# Side-chain changes in a minibinder for YoaO

The target was the uncharacterized protein YoaO from Bacillus subtilis.

Target sequence: KYEGSGKSGLWMSNLEKSDKTSIGPNYFLNLYWQGSKKEEKWTVVERITLYVDGEKYQDDNVDEYDLSEYTGDEMPGGGRMEDHISTFDYMPEDEVIGHDVLVKVEWRTGQKKQTEAIKLHKKPWYKK

Starting binder sequence: MSEEERVFEEFSSGTRARFDRALARARRRGDRERYAEVLGKYETFLVEQRAKARRYVARQRAAQ

This is the structural model for those sequences.
Amino acid sequence: KYEGSGKSGLWMSNLEKSDKTSIGPNYFLNLYWQGSKKEEKWTVVERITLYVDGEKYQDDNVDEYDLSEYTGDEMPGGGRMEDHISTFDYMPEDEVIGHDVLVKVEWRTGQKKQTEAIKLHKKPWYKK
Amino acid sequence: MSEEERVFEEFSSGTRARFDRALARARRRGDRERYAEVLGKYETFLVEQRAKARRYVARQRAAQ
Repeated sequence: KYEGSGKSGLWMSNLEKSDKTSIGPNYFLNLYWQGSKKEEKWTVVERITLYVDGEKYQDDNVDEYDLSEYTGDEMPGGGRMEDHISTFDYMPEDEVIGHDVLVKVEWRTGQKKQTEAIKLHKKPWYKK
Repeated sequence: MSEEERVFEEFSSGTRARFDRALARARRRGDRERYAEVLGKYETFLVEQRAKARRYVARQRAAQ
């Protein structure tokens, strides 16, 4: 299980195993805002990019995710669920697990544009 | 349906739904520039997902 937090403290992200097993073991990405609820209403995620072993693996630039709107798909493909974003449809386990995974988030809060990278690392299930 | 087509459908279905919604939104707003932008991204995405599906099936067959 892969997860990590950005240095800003504003984002947490993880890889979640999909319950759709018809195409073998696979995962999708979750992204969680960790900042203030007031700032959340002014925050828009502009782009999410996944890198595996230092190479661009997937890019979610379909549309913006306005954190003030809790409307979207529940499954990865892009969407704002009630309390987080899910994206990057079904990533096969052998392409992501055991690799170096990094998530780059580009967002704005009000007029301030920001970018950071979140390194995901394996976390033992017994921690937390 | 071929294995590649099935895998492509599974890999892409969620994001295709998101693209379809973005196109519908641009159409309702009359935003022709945004509509064309979304279409271009959509076409690129489908090409990439078909290639991903092909590679996945090839890897699965090689592992047998």

All structures and binding outcomes described here were computed, and none has been checked by experiment.

## Helix 1 near the target's I23 loop

The first change, R6Y in binder helix 1, was predicted to be tolerated, with no real difference from the starting design. The arginine had formed a hydrogen bond to the backbone of target S22, whereas the tyrosine lay against target I23. Trading a polar contact for a nonpolar one apparently came out even, and the starting design remained the current lead.

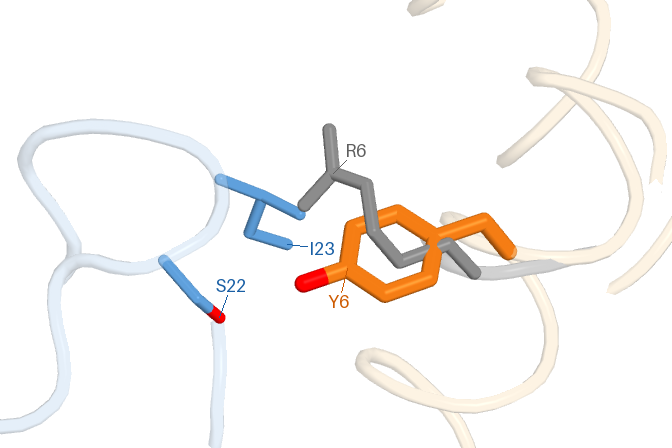
R6Y is shown with target S22 and I23, with the old side chain in gray, the new one in orange and target residues in blue. Only one of the repeated predictions is pictured each time, with dashes for its possible hydrogen bonds; some don't hold up in repeat predictions, and the text doesn't count them.

A mutant combining E10V, F11L and R29S, all in helix 1, was a better predicted binder and became the current lead. Binder E10 had touched only target I23, while valine reached T21, I23 and Y90. Binder F11 had covered target I23, Y90 and P92, of which leucine kept P92. Position 29 had no lasting target contact before or after, and binder K52 now engaged target Y57. Valine plausibly suited this largely nonpolar patch better than a charged glutamate, but the gain could not be assigned to any one change.

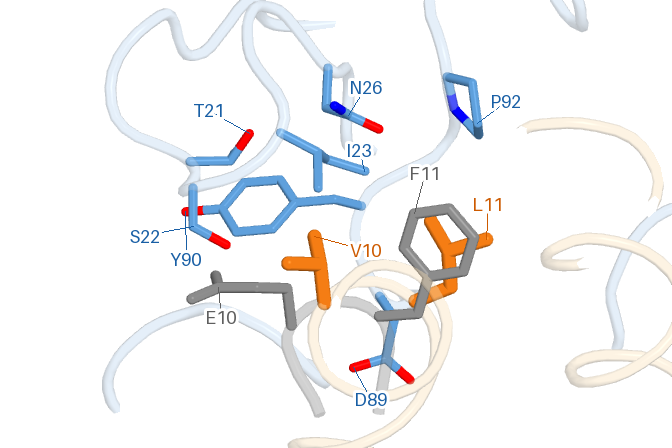
E10V and F11L appear with target T21, S22, I23, N26, D89, Y90 and P92.

## Helix 2 and the target's D94–E95 patch

K52R, in helix 2, underperformed the current lead in silico and was not kept. The lysine had rested along target Y57 and hydrogen-bonded to its backbone. Arginine instead bonded to the target's Y57 side chain and Y90 backbone and formed a salt bridge with E95. Meanwhile, binder V7 lost target I23 and binder V10 lost target Y90. The new polar contacts may have come at the expense of helix 1 packing, even though the charge was unchanged.

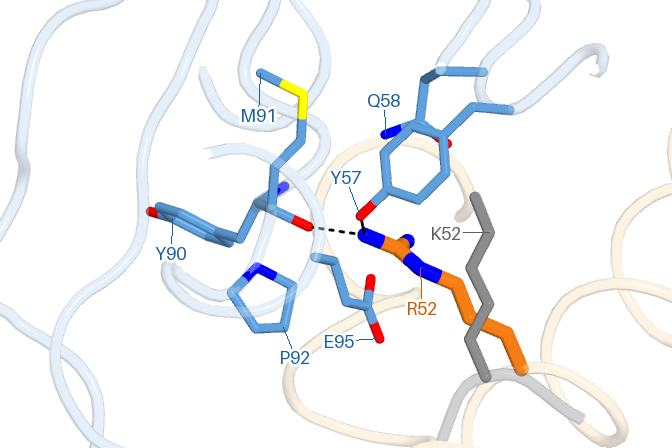
K52R is shown among target Y57, Q58, Y90, M91, P92 and E95.

R59Y, near the end of helix 2, was predicted to be severely damaging and was discarded. The arginine had lain against target D94 and E95, forming salt bridges with both. Tyrosine found no stable partner, the binder shifted, and its V7 and V10 came away from target I23. A neutral ring presumably could not replace a positive charge beside these acidic residues.

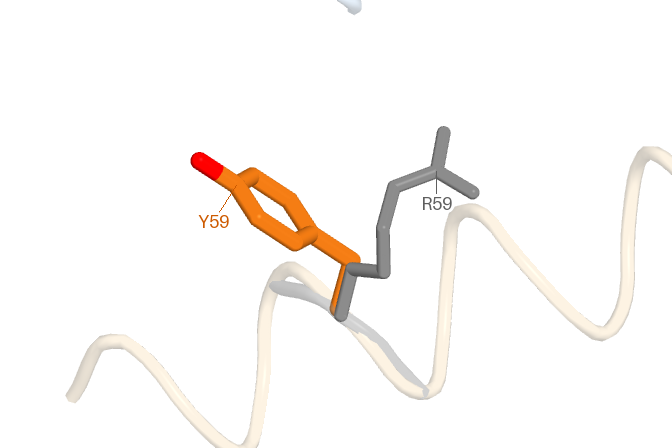
R59Y is shown with the old binder laid onto the new pose and no target residue near enough to draw.

## The margins of the interface

S12R, in helix 1, was computed to be neutral, so the current lead stood. Serine had only grazed target D89, and arginine made no persistent contact. The binder settled differently, with its L11 moving from target P92 to Y90 and its V10 from target T21 to K20. Placing a positive charge near an aspartate was not enough to produce a salt bridge.

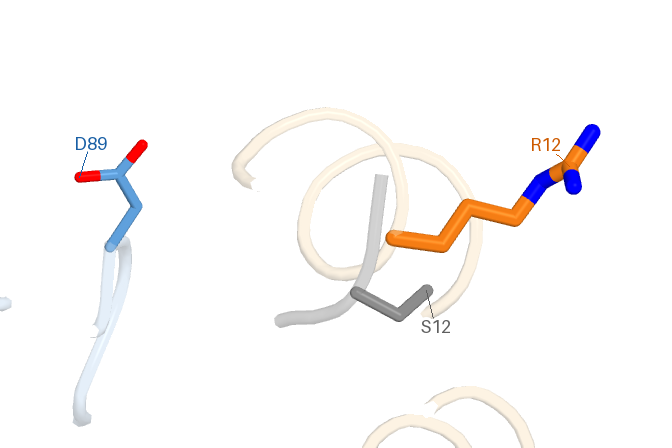
S12R is drawn with target D89.

L46E, in helix 2, was predicted to be advantageous, and this mutant became the current lead. Neither leucine nor glutamate was in sustained contact with the target, so the contacts did not explain the improvement.

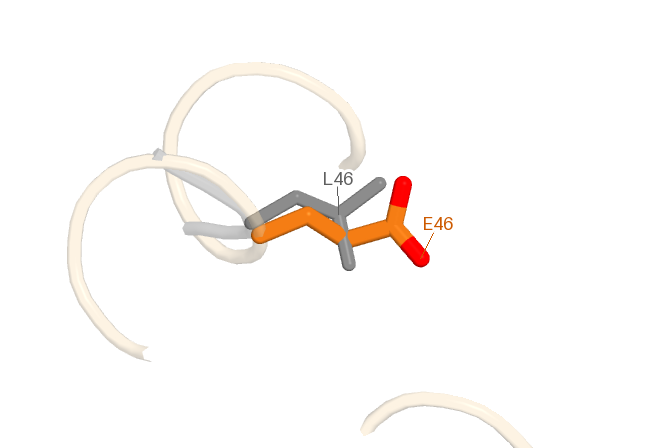
L46E is shown with no target residue close enough to draw.

## Side chains facing target I23

V10F, in helix 1, was predicted to destabilize the complex greatly, and valine stayed. Phenylalanine kept the contacts with target T21, I23 and Y90 and added N26. However, the backbone of binder G14 and T15 lost its hydrogen bonds to target D89. The bulky ring may have kept the helix from seating properly, which would explain why touching more of the target did not help.

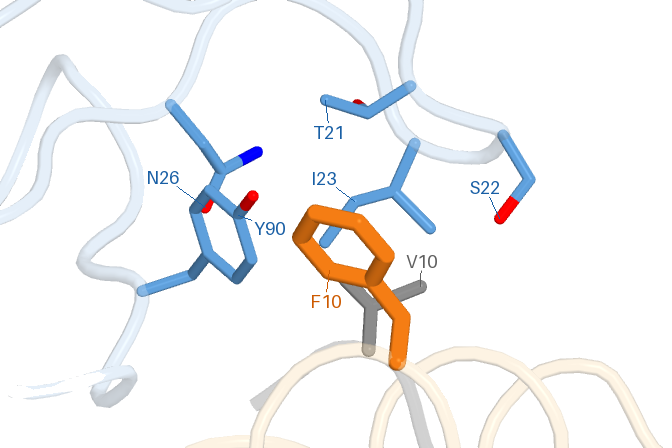
V10F appears with target T21, S22, I23, N26 and Y90.

The helix 2 mutant Y56M was a far poorer predicted binder and was set aside. Tyrosine had leaned on target I23 and P92 while hydrogen-bonding to the I23 backbone. Methionine retained only P92, and the binder moved, separating its V10 from target T21 and its L11 from target P92. The rigid ring and its hydroxyl probably helped position the binder in a way that flexible methionine could not.

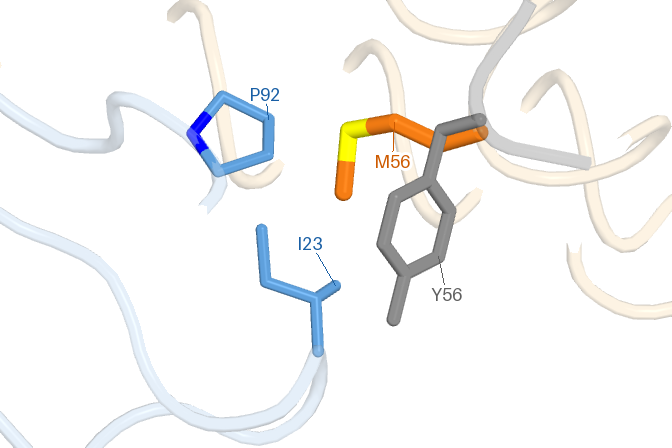
Y56M is drawn beside target I23 and P92.

## Around target V62 and D63

F19M and R21Q in helix 1, together with F45E in helix 2, were computed to be highly unfavorable and were dropped. In the current lead, binder F19 had rested on target V62, binder R21 had formed a salt bridge with target E74, and binder F45 had brushed target D89. The mutant could not be placed reliably on the target, so its contacts were unknown. Removing aromatic rings and making the binder more negative near an acidic surface could both have hurt, but the effects were not separable.

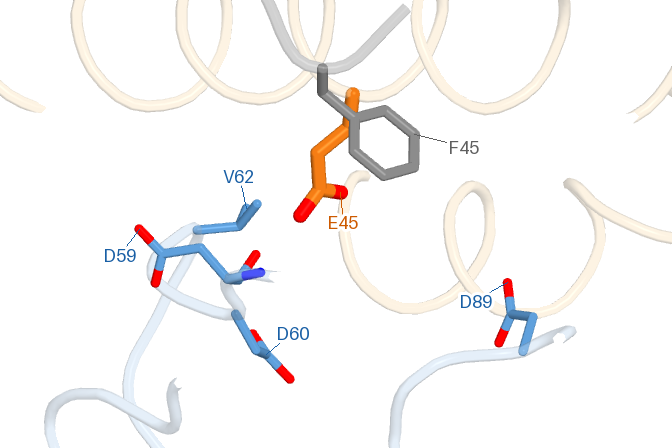
F45E is shown with target D59, D60, V62 and D89.

A22K, in helix 1, was predicted to be tolerated but brought no gain and was not adopted. Alanine had scarcely reached target V62 and D63, whereas lysine lay against both and formed a salt bridge with D63. At the same time, binder R25 lost its own bridge to that aspartate, and binder V10 lost target T21 and Y90. The new ion pair seemed merely to replace an existing one.

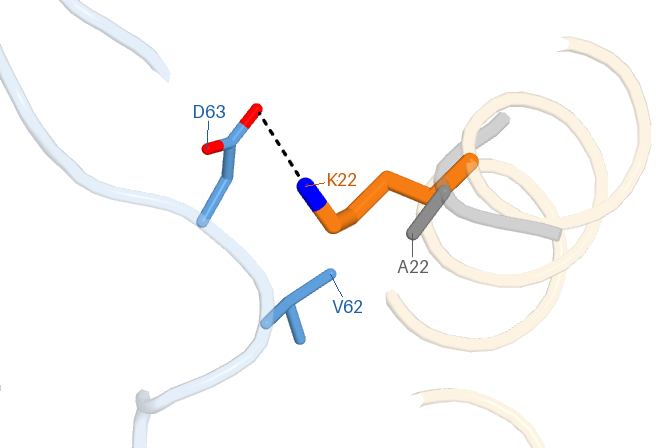
A22K is drawn with target V62 and D63.

F19R, also in helix 1, probably underperformed in silico, and the current lead was retained. Both side chains touched target V62. With arginine, binder G14 and T15 gained backbone hydrogen bonds to target P76, but the G14 bond to target D89 disappeared, as did the contact between binder L11 and target P92. A charged side chain may have been a less suitable neighbor for the nonpolar valine.

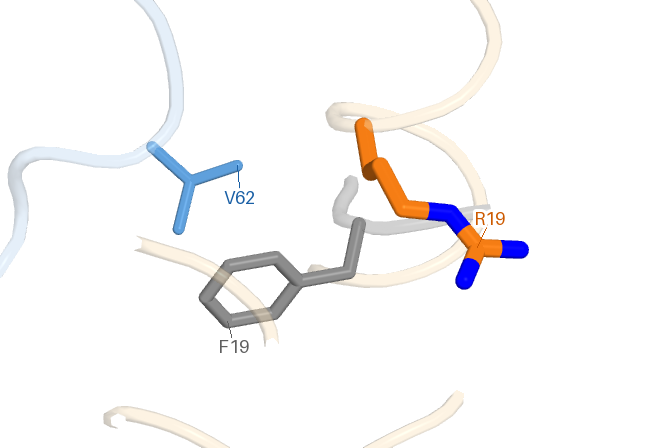
F19R is shown next to target V62.

## Contacts along both helices

Combining L11Q in helix 1 with K52R and R59N in helix 2 gave a much poorer predicted binder, which was not carried forward. Binder L11 had touched target P92, while glutamine met I23 and Y90 and hydrogen-bonded to N26 and, through its backbone, to Y90. Binder R52 stayed against target Y57 but bonded to its side chain instead of its backbone. Binder N59 lost the salt bridges to target D94 and E95, and the binder's placement changed. That lost charge was a likely contributor, as with R59Y, although K52R had also been unfavorable alone.

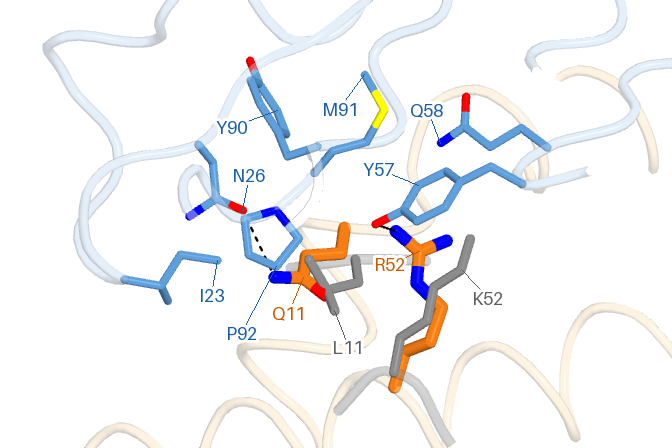
L11Q and K52R appear with target I23, N26, Y57, Q58, Y90, M91 and P92.

V7A, in helix 1, was predicted to stabilize the complex and was incorporated into the current lead. Alanine touched target I23 just as valine had, and binder K52 gained a hydrogen bond to target Q58. The smaller side chain may have let the helices settle more comfortably while preserving the nonpolar contact.

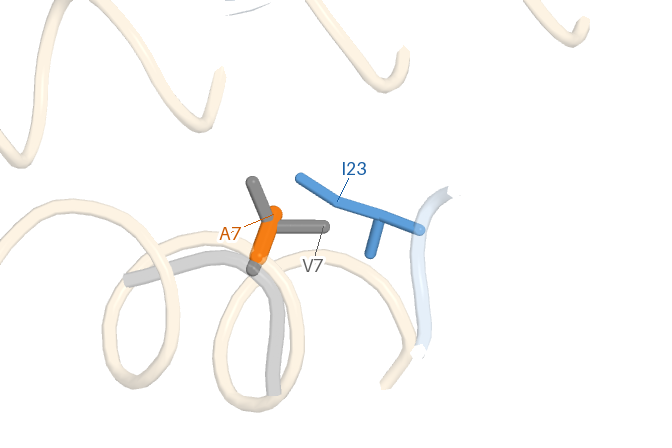
V7A is drawn beside target I23.

The mutant carrying L11I and R18W in helix 1 and R59K in helix 2 underperformed by a wide margin in silico and was rejected. Binder R18 had formed a salt bridge with target D60, lain against V62 and G77, and hydrogen-bonded to Y65 and the G77 backbone. In a shifted complex, tryptophan instead engaged target M75, P76, G78 and G79. Binder position 11 exchanged target I23 and P92 for Y90, while binder K59 preserved the bridges to target D94 and E95. Loss of the R18 network was a plausible cause, though no mutant isolated it.

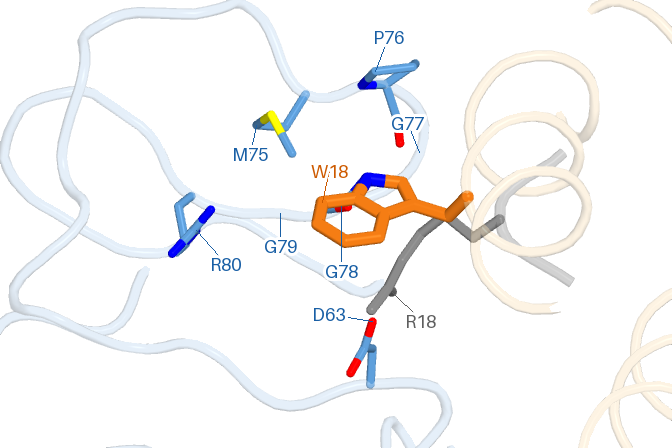
R18W is shown with target D63 and the stretch from M75 to R80.

V10Y, in helix 1, was computed to be strongly unfavorable and was not retained. Valine had contacted target T21, I23 and Y90, but tyrosine touched T21 and S22. In helix 2, binder K52 lost its bond to target Q58, and binder R55 its salt bridge to target E95. Taken with V10F, this suggested that an aromatic ring was too large for the site.

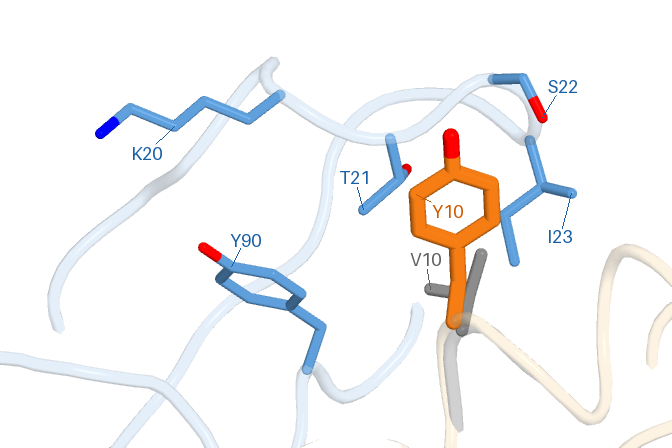
V10Y appears with target K20, T21, S22, I23 and Y90.

F19W, further along helix 1, was predicted to be damaging, so phenylalanine remained. Tryptophan still met target V62, but binder V10 lost target Y90, and the backbone of binder G14 and T15 no longer bonded to target D89. The larger ring may have kept its local contact while disturbing the fit of the rest of the helix.

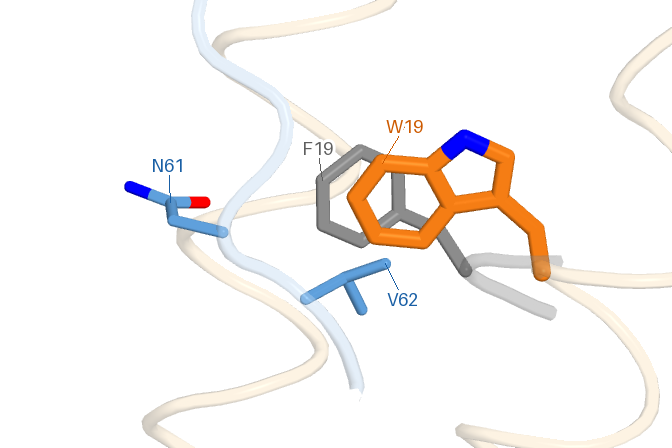
F19W is drawn with target N61 and V62.

## The interface as a whole

The best design carried V7A, E10V, F11L, R29S and L46E. It was a far better predicted binder than the starting design, and its interface was modeled with moderate confidence.

Final binder sequence: MSEEERAFEVLSSGTRARFDRALARARRSGDRERYAEVLGKYETFEVEQRAKARRYVARQRAAQ

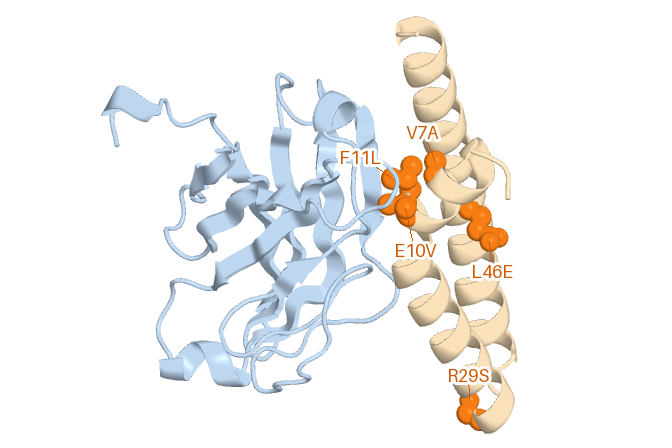
The whole final complex is shown with the target in pale blue, the binder in pale orange and the side chains that differ from the start as orange spheres.

Against target T21, I23, Y90 and P92, the predictions favored compact nonpolar side chains: alanine at binder position 7, valine at 10 and leucine at 11, although the last two arrived together. Aromatic rings were strongly disfavored at 10. Elsewhere, particular rings were preferred, with binder Y56 bonding to the backbone of target I23 and binder F19 resting on target V62.

The target's acidic patches appeared to call for positive charge, with binder R59 facing target D94 and E95 and, on less direct evidence, binder R18 facing target D60. Beside target Y57, lysine was favored over arginine at binder position 52, and glutamate was favored at binder position 46 without any steady contact. The predictions argued against removing the charge at 59 and against added bulk that cost the binder's G14 and T15 their backbone hydrogen bonds to target D89.